The target is a pyridoxamine 5'-phosphate oxidase family protein from Actinomycetota, or possibly one domain of it: MSKDEREEFLADVHIGVLTVQRPEGPPLAAPVWYRYQPGGIVELTTEAASAKAQLLTAAGSASLCVQREETPYAYVTVEGPVTIGHATRETRIDIAVRYLGDAKGNAYVESTAFVDDTLVQLAPERWRTSDYAKLNLGSPPDQSG

The starting design is a 63-residue minibinder: MNYAEAKELLSKAKTQKERNAVIRRYSIEQIEAVAADDDLTGWEKFLIIQGFLNILEVPERTN

Predicted starting complex, target first:
Amino acid sequence: MSKDEREEFLADVHIGVLTVQRPEGPPLAAPVWYRYQPGGIVELTTEAASAKAQLLTAAGSASLCVQREETPYAYVTVEGPVTIGHATRETRIDIAVRYLGDAKGNAYVESTAFVDDTLVQLAPERWRTSDYAKLNLGSPPDQSG
Amino acid sequence: MNYAEAKELLSKAKTQKERNAVIRRYSIEQIEAVAADDDLTGWEKFLIIQGFLNILEVPERTN
Repeated sequence: MSKDEREEFLADVHIGVLTVQRPEGPPLAAPVWYRYQPGGIVELTTEAASAKAQLLTAAGSASLCVQREETPYAYVTVEGPVTIGHATRETRIDIAVRYLGDAKGNAYVESTAFVDDTLVQLAPERWRTSDYAKLNLGSPPDQSG
Repeated sequence: MNYAEAKELLSKAKTQKERNAVIRRYSIEQIEAVAADDDLTGWEKFLIIQGFLNILEVPERTN
């Protein structure tokens, strides 16, 4: 993918698979909601007491993989440093509304307002992309961008 | 229980163990209600239930 293509793909709504190393054993991998704007950083919230939050704090880095699960198949993975901050109610709402729409997203945040969330910010320093439409396997239309 | 009832019980809880019990009961009841909600698509049920499952996966909120 081009720079613009991978950034627009990441900006679309996906369930992302967050991967973070453990001190020992296989990495934690978990599905997450996130937000991203082209040229920006990846942001997600998770409960401060969660395994995700603890491992992200200890590792200081993570990867996020997002994919299109229908033809033409594609994926984008970003890797980079992580910072941990305070999650605002506005950030929780913005993320939830991306996935559930305005009414259901706000209702979800209200129904979970008592949990203590942390903000996770992942800076995309490395990109890995695959776009099946560009592999020209079996003569699909040429899709340069 | 609904959110207003959960909030009331949480405000009265004196220990983290009491708070965790309320959170667990509330979250399970929300999952059951969401699963039965005809106004939600399968995708929306999946998203919301996953959110409550993540809450339940925190085994102890101790300080």

The site includes a largely hydrophobic stretch of the target formed by I15, P31, W33, Y99, L100 and Y108, with K104 and E47 at its edges and a loop bearing F114 alongside. The binder's third helix lies across this stretch, while its first two helices meet the target around F114. All structures and effects on binding here are a prediction model's estimates, not measurements.

The binder's W43 rests against target I15, and its Q50 against target P31. Is the variant with W43->P and Q50->H predicted to bind better than the starting design, worse, or the same?

Much worse. H50 still meets target P31, and binder I55 picks up target F114, but P43 makes no lasting contact. Proline removes a broad aromatic surface and may disturb the third helix, so it is the likelier cause, though the mutations come as a pair.

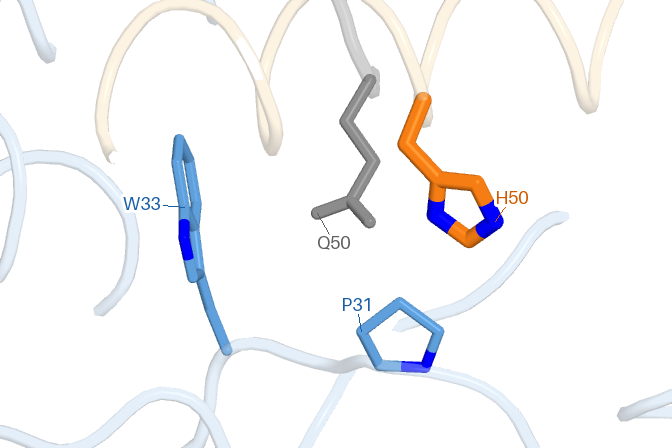
Q50->H is shown near target P31 and W33, with the old side chain gray, the new one orange and target residues blue. The close-ups each come from a single predicted structure, whose polar contacts are dashed; the text counts only contacts that most of the models share.

Binder E44 lies against target L100 and forms a salt bridge with target K104, while binder F52 sits on target Y108 and T112. Do E44->S and F52->M enhance predicted affinity, reduce it, or leave it alone?

They reduce it sharply, and the model cannot place the binder with confidence. Serine is short and uncharged, and methionine lacks a flat ring, so the variant probably gives up both a charge pair and a well-fitted hydrophobic contact.

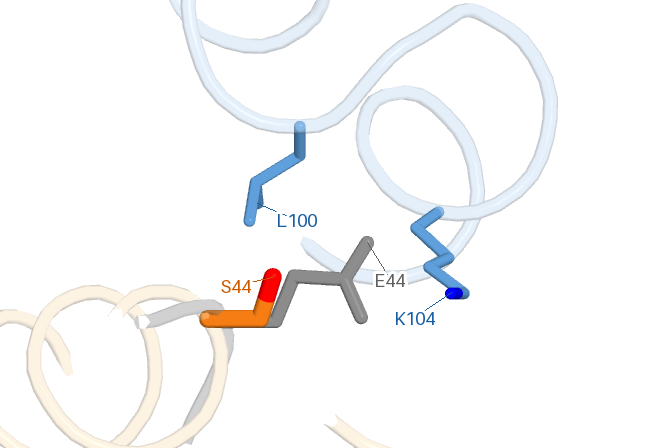
E44->S is shown beside target L100 and K104, with the variant laid onto the earlier design's pose.

I23, in the binder's second helix, touches target F114, and L40, in the following loop, touches target K104. How does the variant with I23->L and L40->P fare in the prediction?

It fares far worse, with no dependable binding position. Leucine is a modest change from isoleucine, whereas proline restricts the backbone and might reshape the approach to the third helix. Neither mutation can be blamed separately.

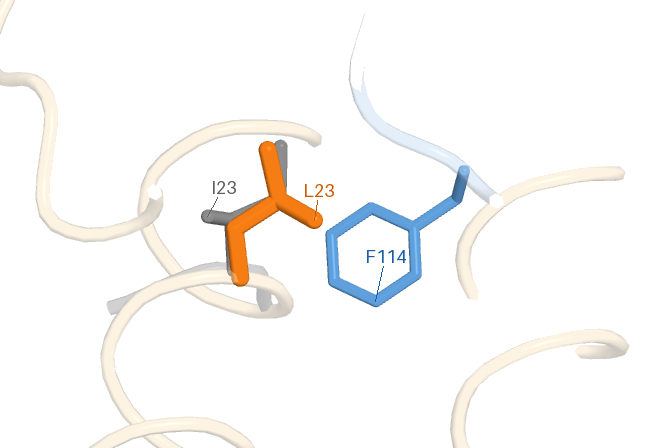
I23->L is shown beside target F114, with the variant laid onto the earlier design's pose.

A6 in the binder's first helix and G42 in its third have no steady contact with the target. Do A6->L and G42->E cost any predicted binding?

No, they gain binding, and this becomes the best design so far. L6 reaches target F114, as does binder I55, although binder Y3 leaves target E110. The longer side chain plausibly fills out a hydrophobic pocket around the F114 ring. E42 stays off the target but may steady its helix better than glycine.

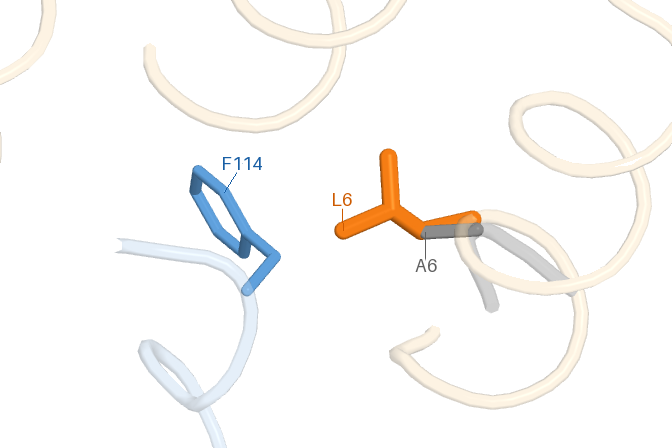
A6->L is shown beside target F114.

In this design, binder V58 nestles against target E47, A49 and S50, while binder R61 has no regular partner. Does predicted binding rise after V58->I and R61->Q?

No, it falls steeply. Neither new residue holds a contact with the target. Isoleucine may be too bulky for the spot valine occupies, and losing arginine removes a positive charge from the end of the binder near acidic target E47.

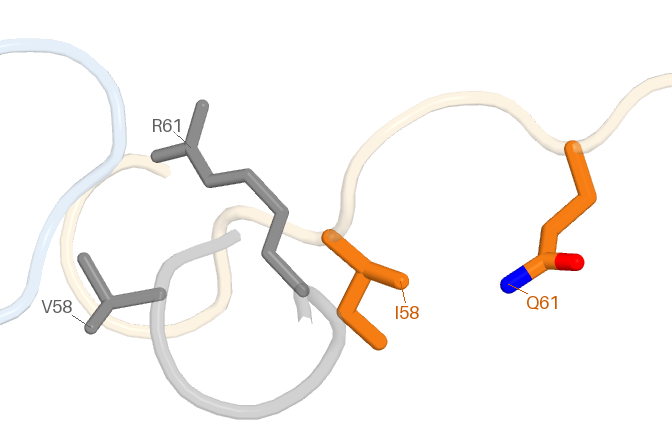
V58->I and R61->Q are shown with the old binder laid onto the new pose and no target residue close enough to draw.

Binder E44 still pairs with target K104 and touches L100, and binder F52 still covers target Y108 and T112. With E44->R and F52->P, is predicted binding better than in the best design so far, worse, or the same?

Far worse, and no reliable pose emerges. Arginine would put a positive charge beside the target's lysine, while proline both removes the ring and interrupts the helix's backbone hydrogen bonding. Either could be enough.

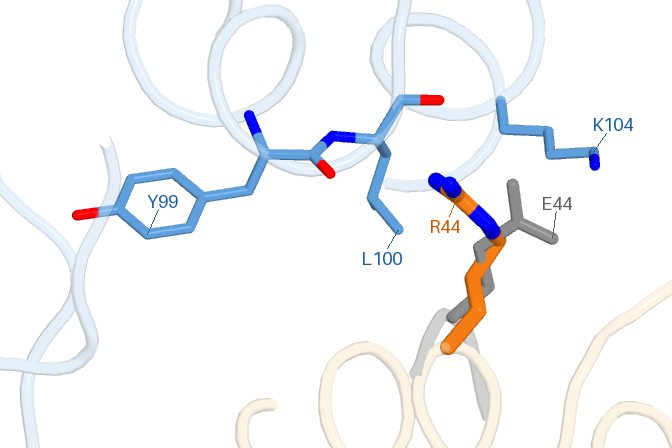
E44->R is shown near target Y99, L100 and K104, with the variant laid onto the earlier design's pose.

Binder I23 leans on target F114, and binder Q50 now has a hydrogen bond to target W33 as well as its contact with P31. Are I23->V and Q50->K expected to be affinity-enhancing, affinity-reducing or neutral?

Affinity-reducing. V23 still touches target F114 and K50 still touches target P31, but the hydrogen bond is gone. Lysine cannot accept one from the tryptophan ring, and the smaller valine may cover F114 less fully.

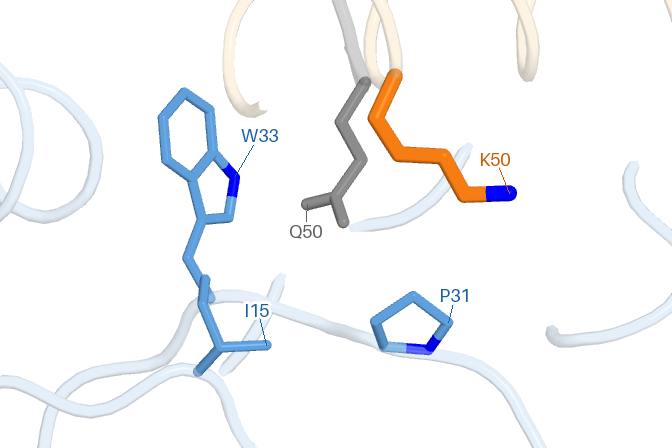
Q50->K is shown near target I15, P31 and W33.

Binder S27 makes no lasting target contact, and binder N54 only grazes target K52. How does the variant with S27->A and N54->D compare in the model?

It fares better and becomes the best design so far. D54 forms a salt bridge with target K52, and binder Y3 gains target A113. Aspartate adds a complementary charge in nearly the same shape as asparagine, a likely source of the gain. A27 remains off the target but could help by favoring the helix.

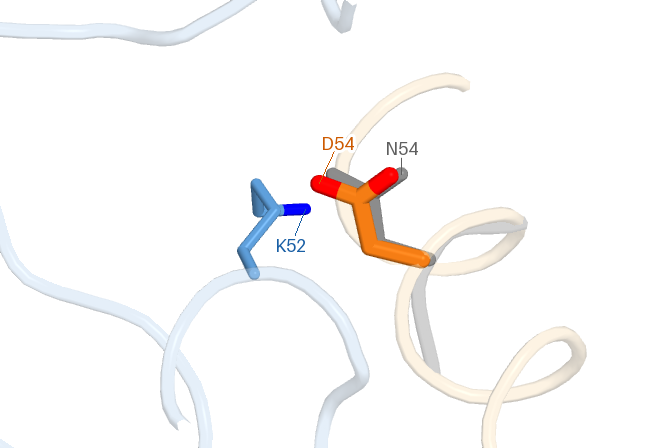
N54->D is shown beside target K52.

Binder F52 rests on target Y108 and T112, and binder I55 on target T112, F114 and V115. Is there a predicted cost to F52->N and I55->T?

Yes, a great deal of binding is lost. N52 only brushes target Y108, and T55 keeps just target F114. Smaller, polar side chains seem poorly suited to covering this mostly nonpolar surface.

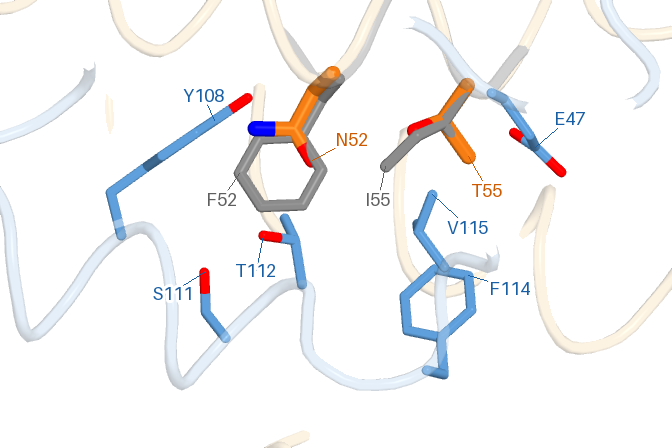
I55->T and F52->N are shown near target E47, Y108, S111, T112, F114 and V115.

Binder L10 lightly touches target F114, while binder I48 sits against target L100 and Y108. Do L10->E and I48->A raise predicted binding?

No, it drops heavily, and the binder's placement becomes uncertain. Alanine probably leaves a gap at target L100 and Y108, and glutamate brings a charge into the hydrophobic cluster around target F114.

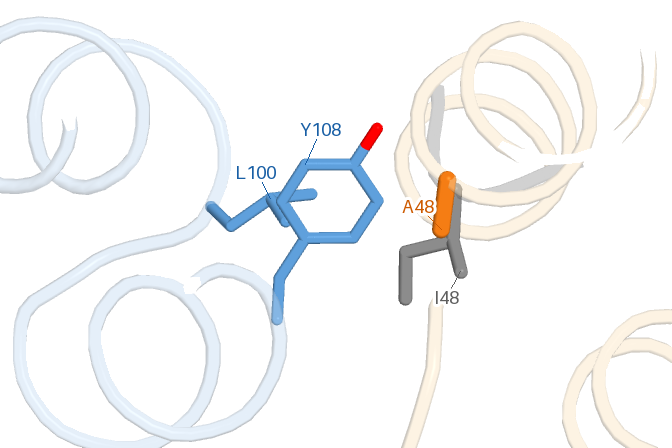
I48->A is shown beside target L100 and Y108.

Binder E44 and I48 share target L100, with E44 also bridging to target K104 and I48 also meeting target Y108. Is the variant with E44->K and I48->N modelled as better, worse, or the same?

Much worse, with no trustworthy pose. Lysine would face a like charge, and asparagine would set a polar amide against nonpolar side chains, so neighboring turns of the helix are probably both mismatched.

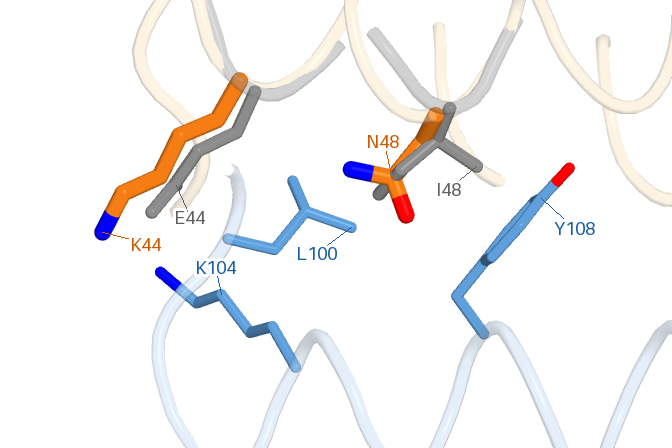
I48->N and E44->K are shown near target L100, K104 and Y108, with the variant laid onto the earlier design's pose.

Neither K7 in the binder's first helix nor P59 near the end of its third has a steady target partner. Do K7->E and P59->A enhance predicted affinity, reduce it, or leave it unchanged?

They enhance it, and both join the best design so far. Neither new residue holds a target contact, but binder L10 settles onto target F114. Binder R61, which by now has a salt bridge with target E47, trades it for a hydrogen bond to the backbone of target A49 and contact with A51. Removing proline may let the helix end sit more comfortably, though the contacts do not establish the cause.

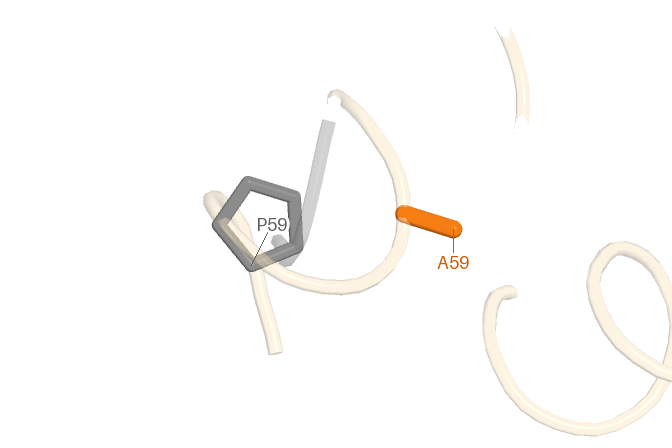
P59->A is shown with no target residue close enough to draw.

Binder I48 lies on target L100 and Y108, and binder I55 spans target T112, F114 and V115. How is the variant with I48->N and I55->V expected to fare?

It fares much worse. N48 only skims target L100 and Y108, and V55 makes faint contact with target E47, F114 and V115. Valine is still hydrophobic, so length may matter at binder position 55, although the polar N48 could explain the loss by itself.

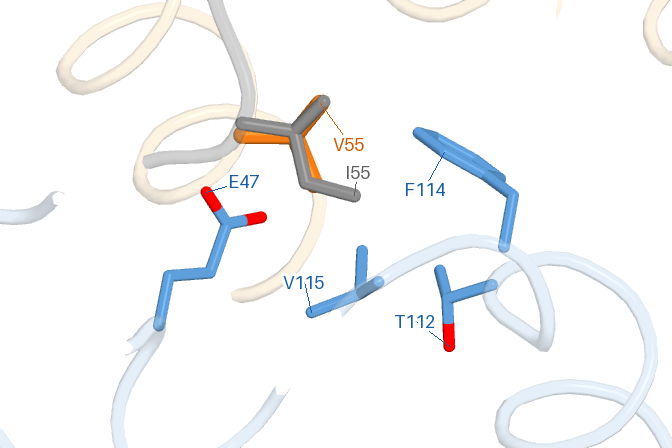
I55->V is shown near target E47, T112, F114 and V115.

Binder I23 contacts target F114, and binder E44 holds target L100 and the salt bridge to K104. Do I23->L and E44->R cost anything in predicted binding?

Yes, the loss is large. L23 keeps target F114, while R44 touches target L100 and hydrogen-bonds to its backbone but leaves K104. Binder D39 loses its backbone hydrogen bond to target K104, and binder L10 leaves target F114. Binder D37 pairs with K104 instead and binder W43 gains target V13 and Y99, evidently without compensating. Charge reversal is the likelier cause, in keeping with the earlier replacements of E44.

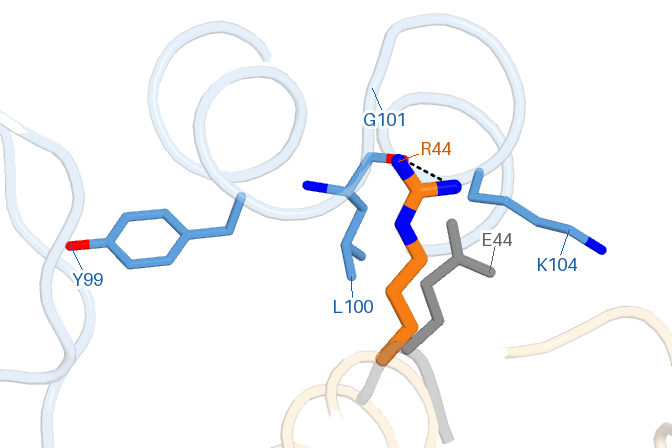
E44->R is shown near target Y99, L100, G101 and K104.

Binder L47 fits among target I15, W33, Y99 and L100, next to binder I48 on target L100 and Y108. Does modelled binding rise with L47->A and I48->G?

No, it falls a long way. A47 keeps only target W33, adding a backbone hydrogen bond to it, and G48 hardly reaches target W33, L100 or Y108. Binder D39 and E44 let go of target K104, while binder D37 takes it up and binder W43 meets target V13 and Y99. Stripping these side chains probably hollows out the interface and shifts the helix.

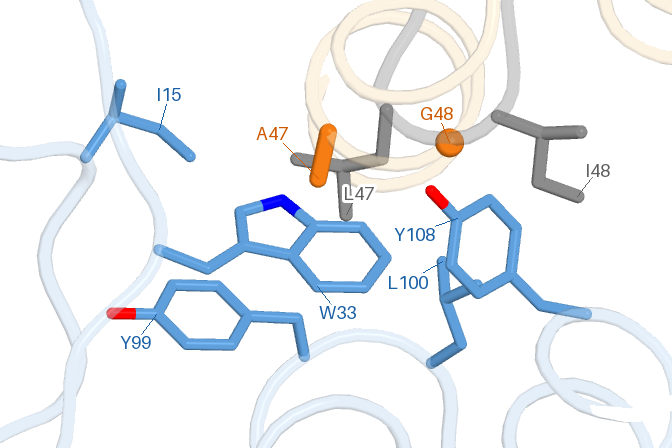
L47->A and I48->G are shown near target I15, W33, Y99, L100 and Y108.

Binder Y3 lies along target S111, A113 and F114 and hydrogen-bonds to the F114 backbone, while binder F52 covers target Y108 and T112. Do Y3->W and F52->M make predicted binding better, worse, or the same?

Worse. W3 keeps target S111 and A113 but loses F114 and the hydrogen bond, and M52 keeps only target T112. Tyrosine's hydroxyl and phenylalanine's ring appear to do jobs that other large hydrophobic side chains do not reproduce.

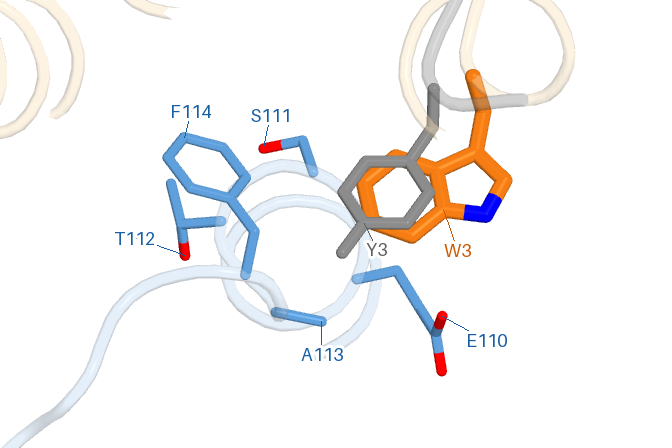
Y3->W is shown near target E110, S111, T112, A113 and F114.

Binder Y3 has those same contacts with target S111, A113 and F114, and binder V58 touches target E47, A49 and S50. Are Y3->I and V58->L predicted to enhance affinity, reduce it, or be neutral?

They reduce it. I3 reaches only target S111 and has no hydroxyl to offer the target's backbone. L58 retains valine's partners, but binder D54 now lies close to the like-charged target E47. The lost tyrosine contacts and this repulsion may both contribute.

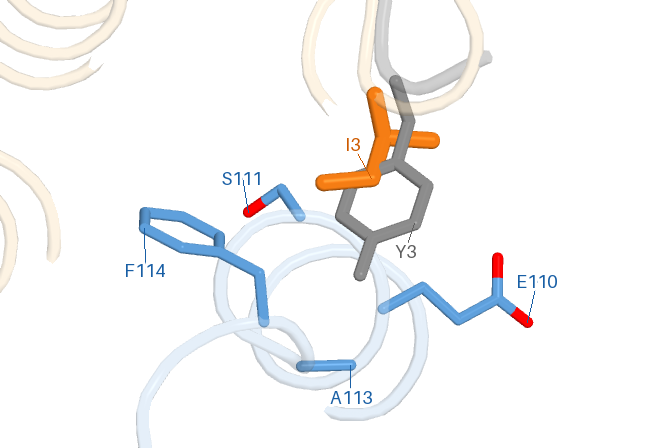
Y3->I is shown near target E110, S111, A113 and F114.

The best design overall carries A6->L, K7->E, S27->A, G42->E, N54->D and P59->A. It is predicted to bind far better than the start, with a confidently modelled interface: MNYAELEELLSKAKTQKERNAVIRRYAIEQIEAVAADDDLTEWEKFLIIQGFLDILEVAERTN

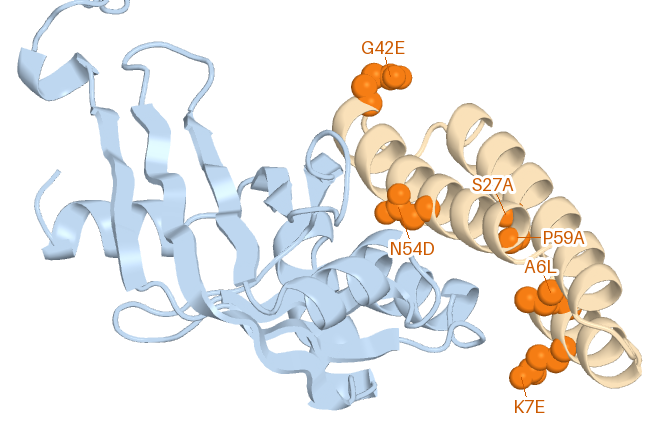
The whole final complex is shown with the target pale blue, the binder pale orange and the side chains that differ from the start as orange spheres.

Since every variant changes a pair of residues, the preferences at single positions are inferences. The predictions favor a third helix with full-sized hydrophobic side chains: W43 on target I15, L47 among target I15, W33, Y99 and L100, I48 on target L100 and Y108, aromatic F52 on target Y108 and T112, and I55 on target T112, F114 and V115. They also favor enclosing target F114 with binder L6, L10, I23 and Y26, with tyrosines at binder positions 3 and 26 to hydrogen-bond to the target's backbone.

At the edges, the predictions favor acidic binder residues at 44 and 54, facing target K104 and K52. Toward the helix end they favor a compact V58, with R61 reaching target A49, A51 and Q54. Helix-friendly residues at binder positions 27, 42 and 59 accompany predicted gains without touching the target. What they disfavor is a positive charge at binder position 44, smaller or polar replacements in the hydrophobic face, and proline in the third helix or the loop leading into it.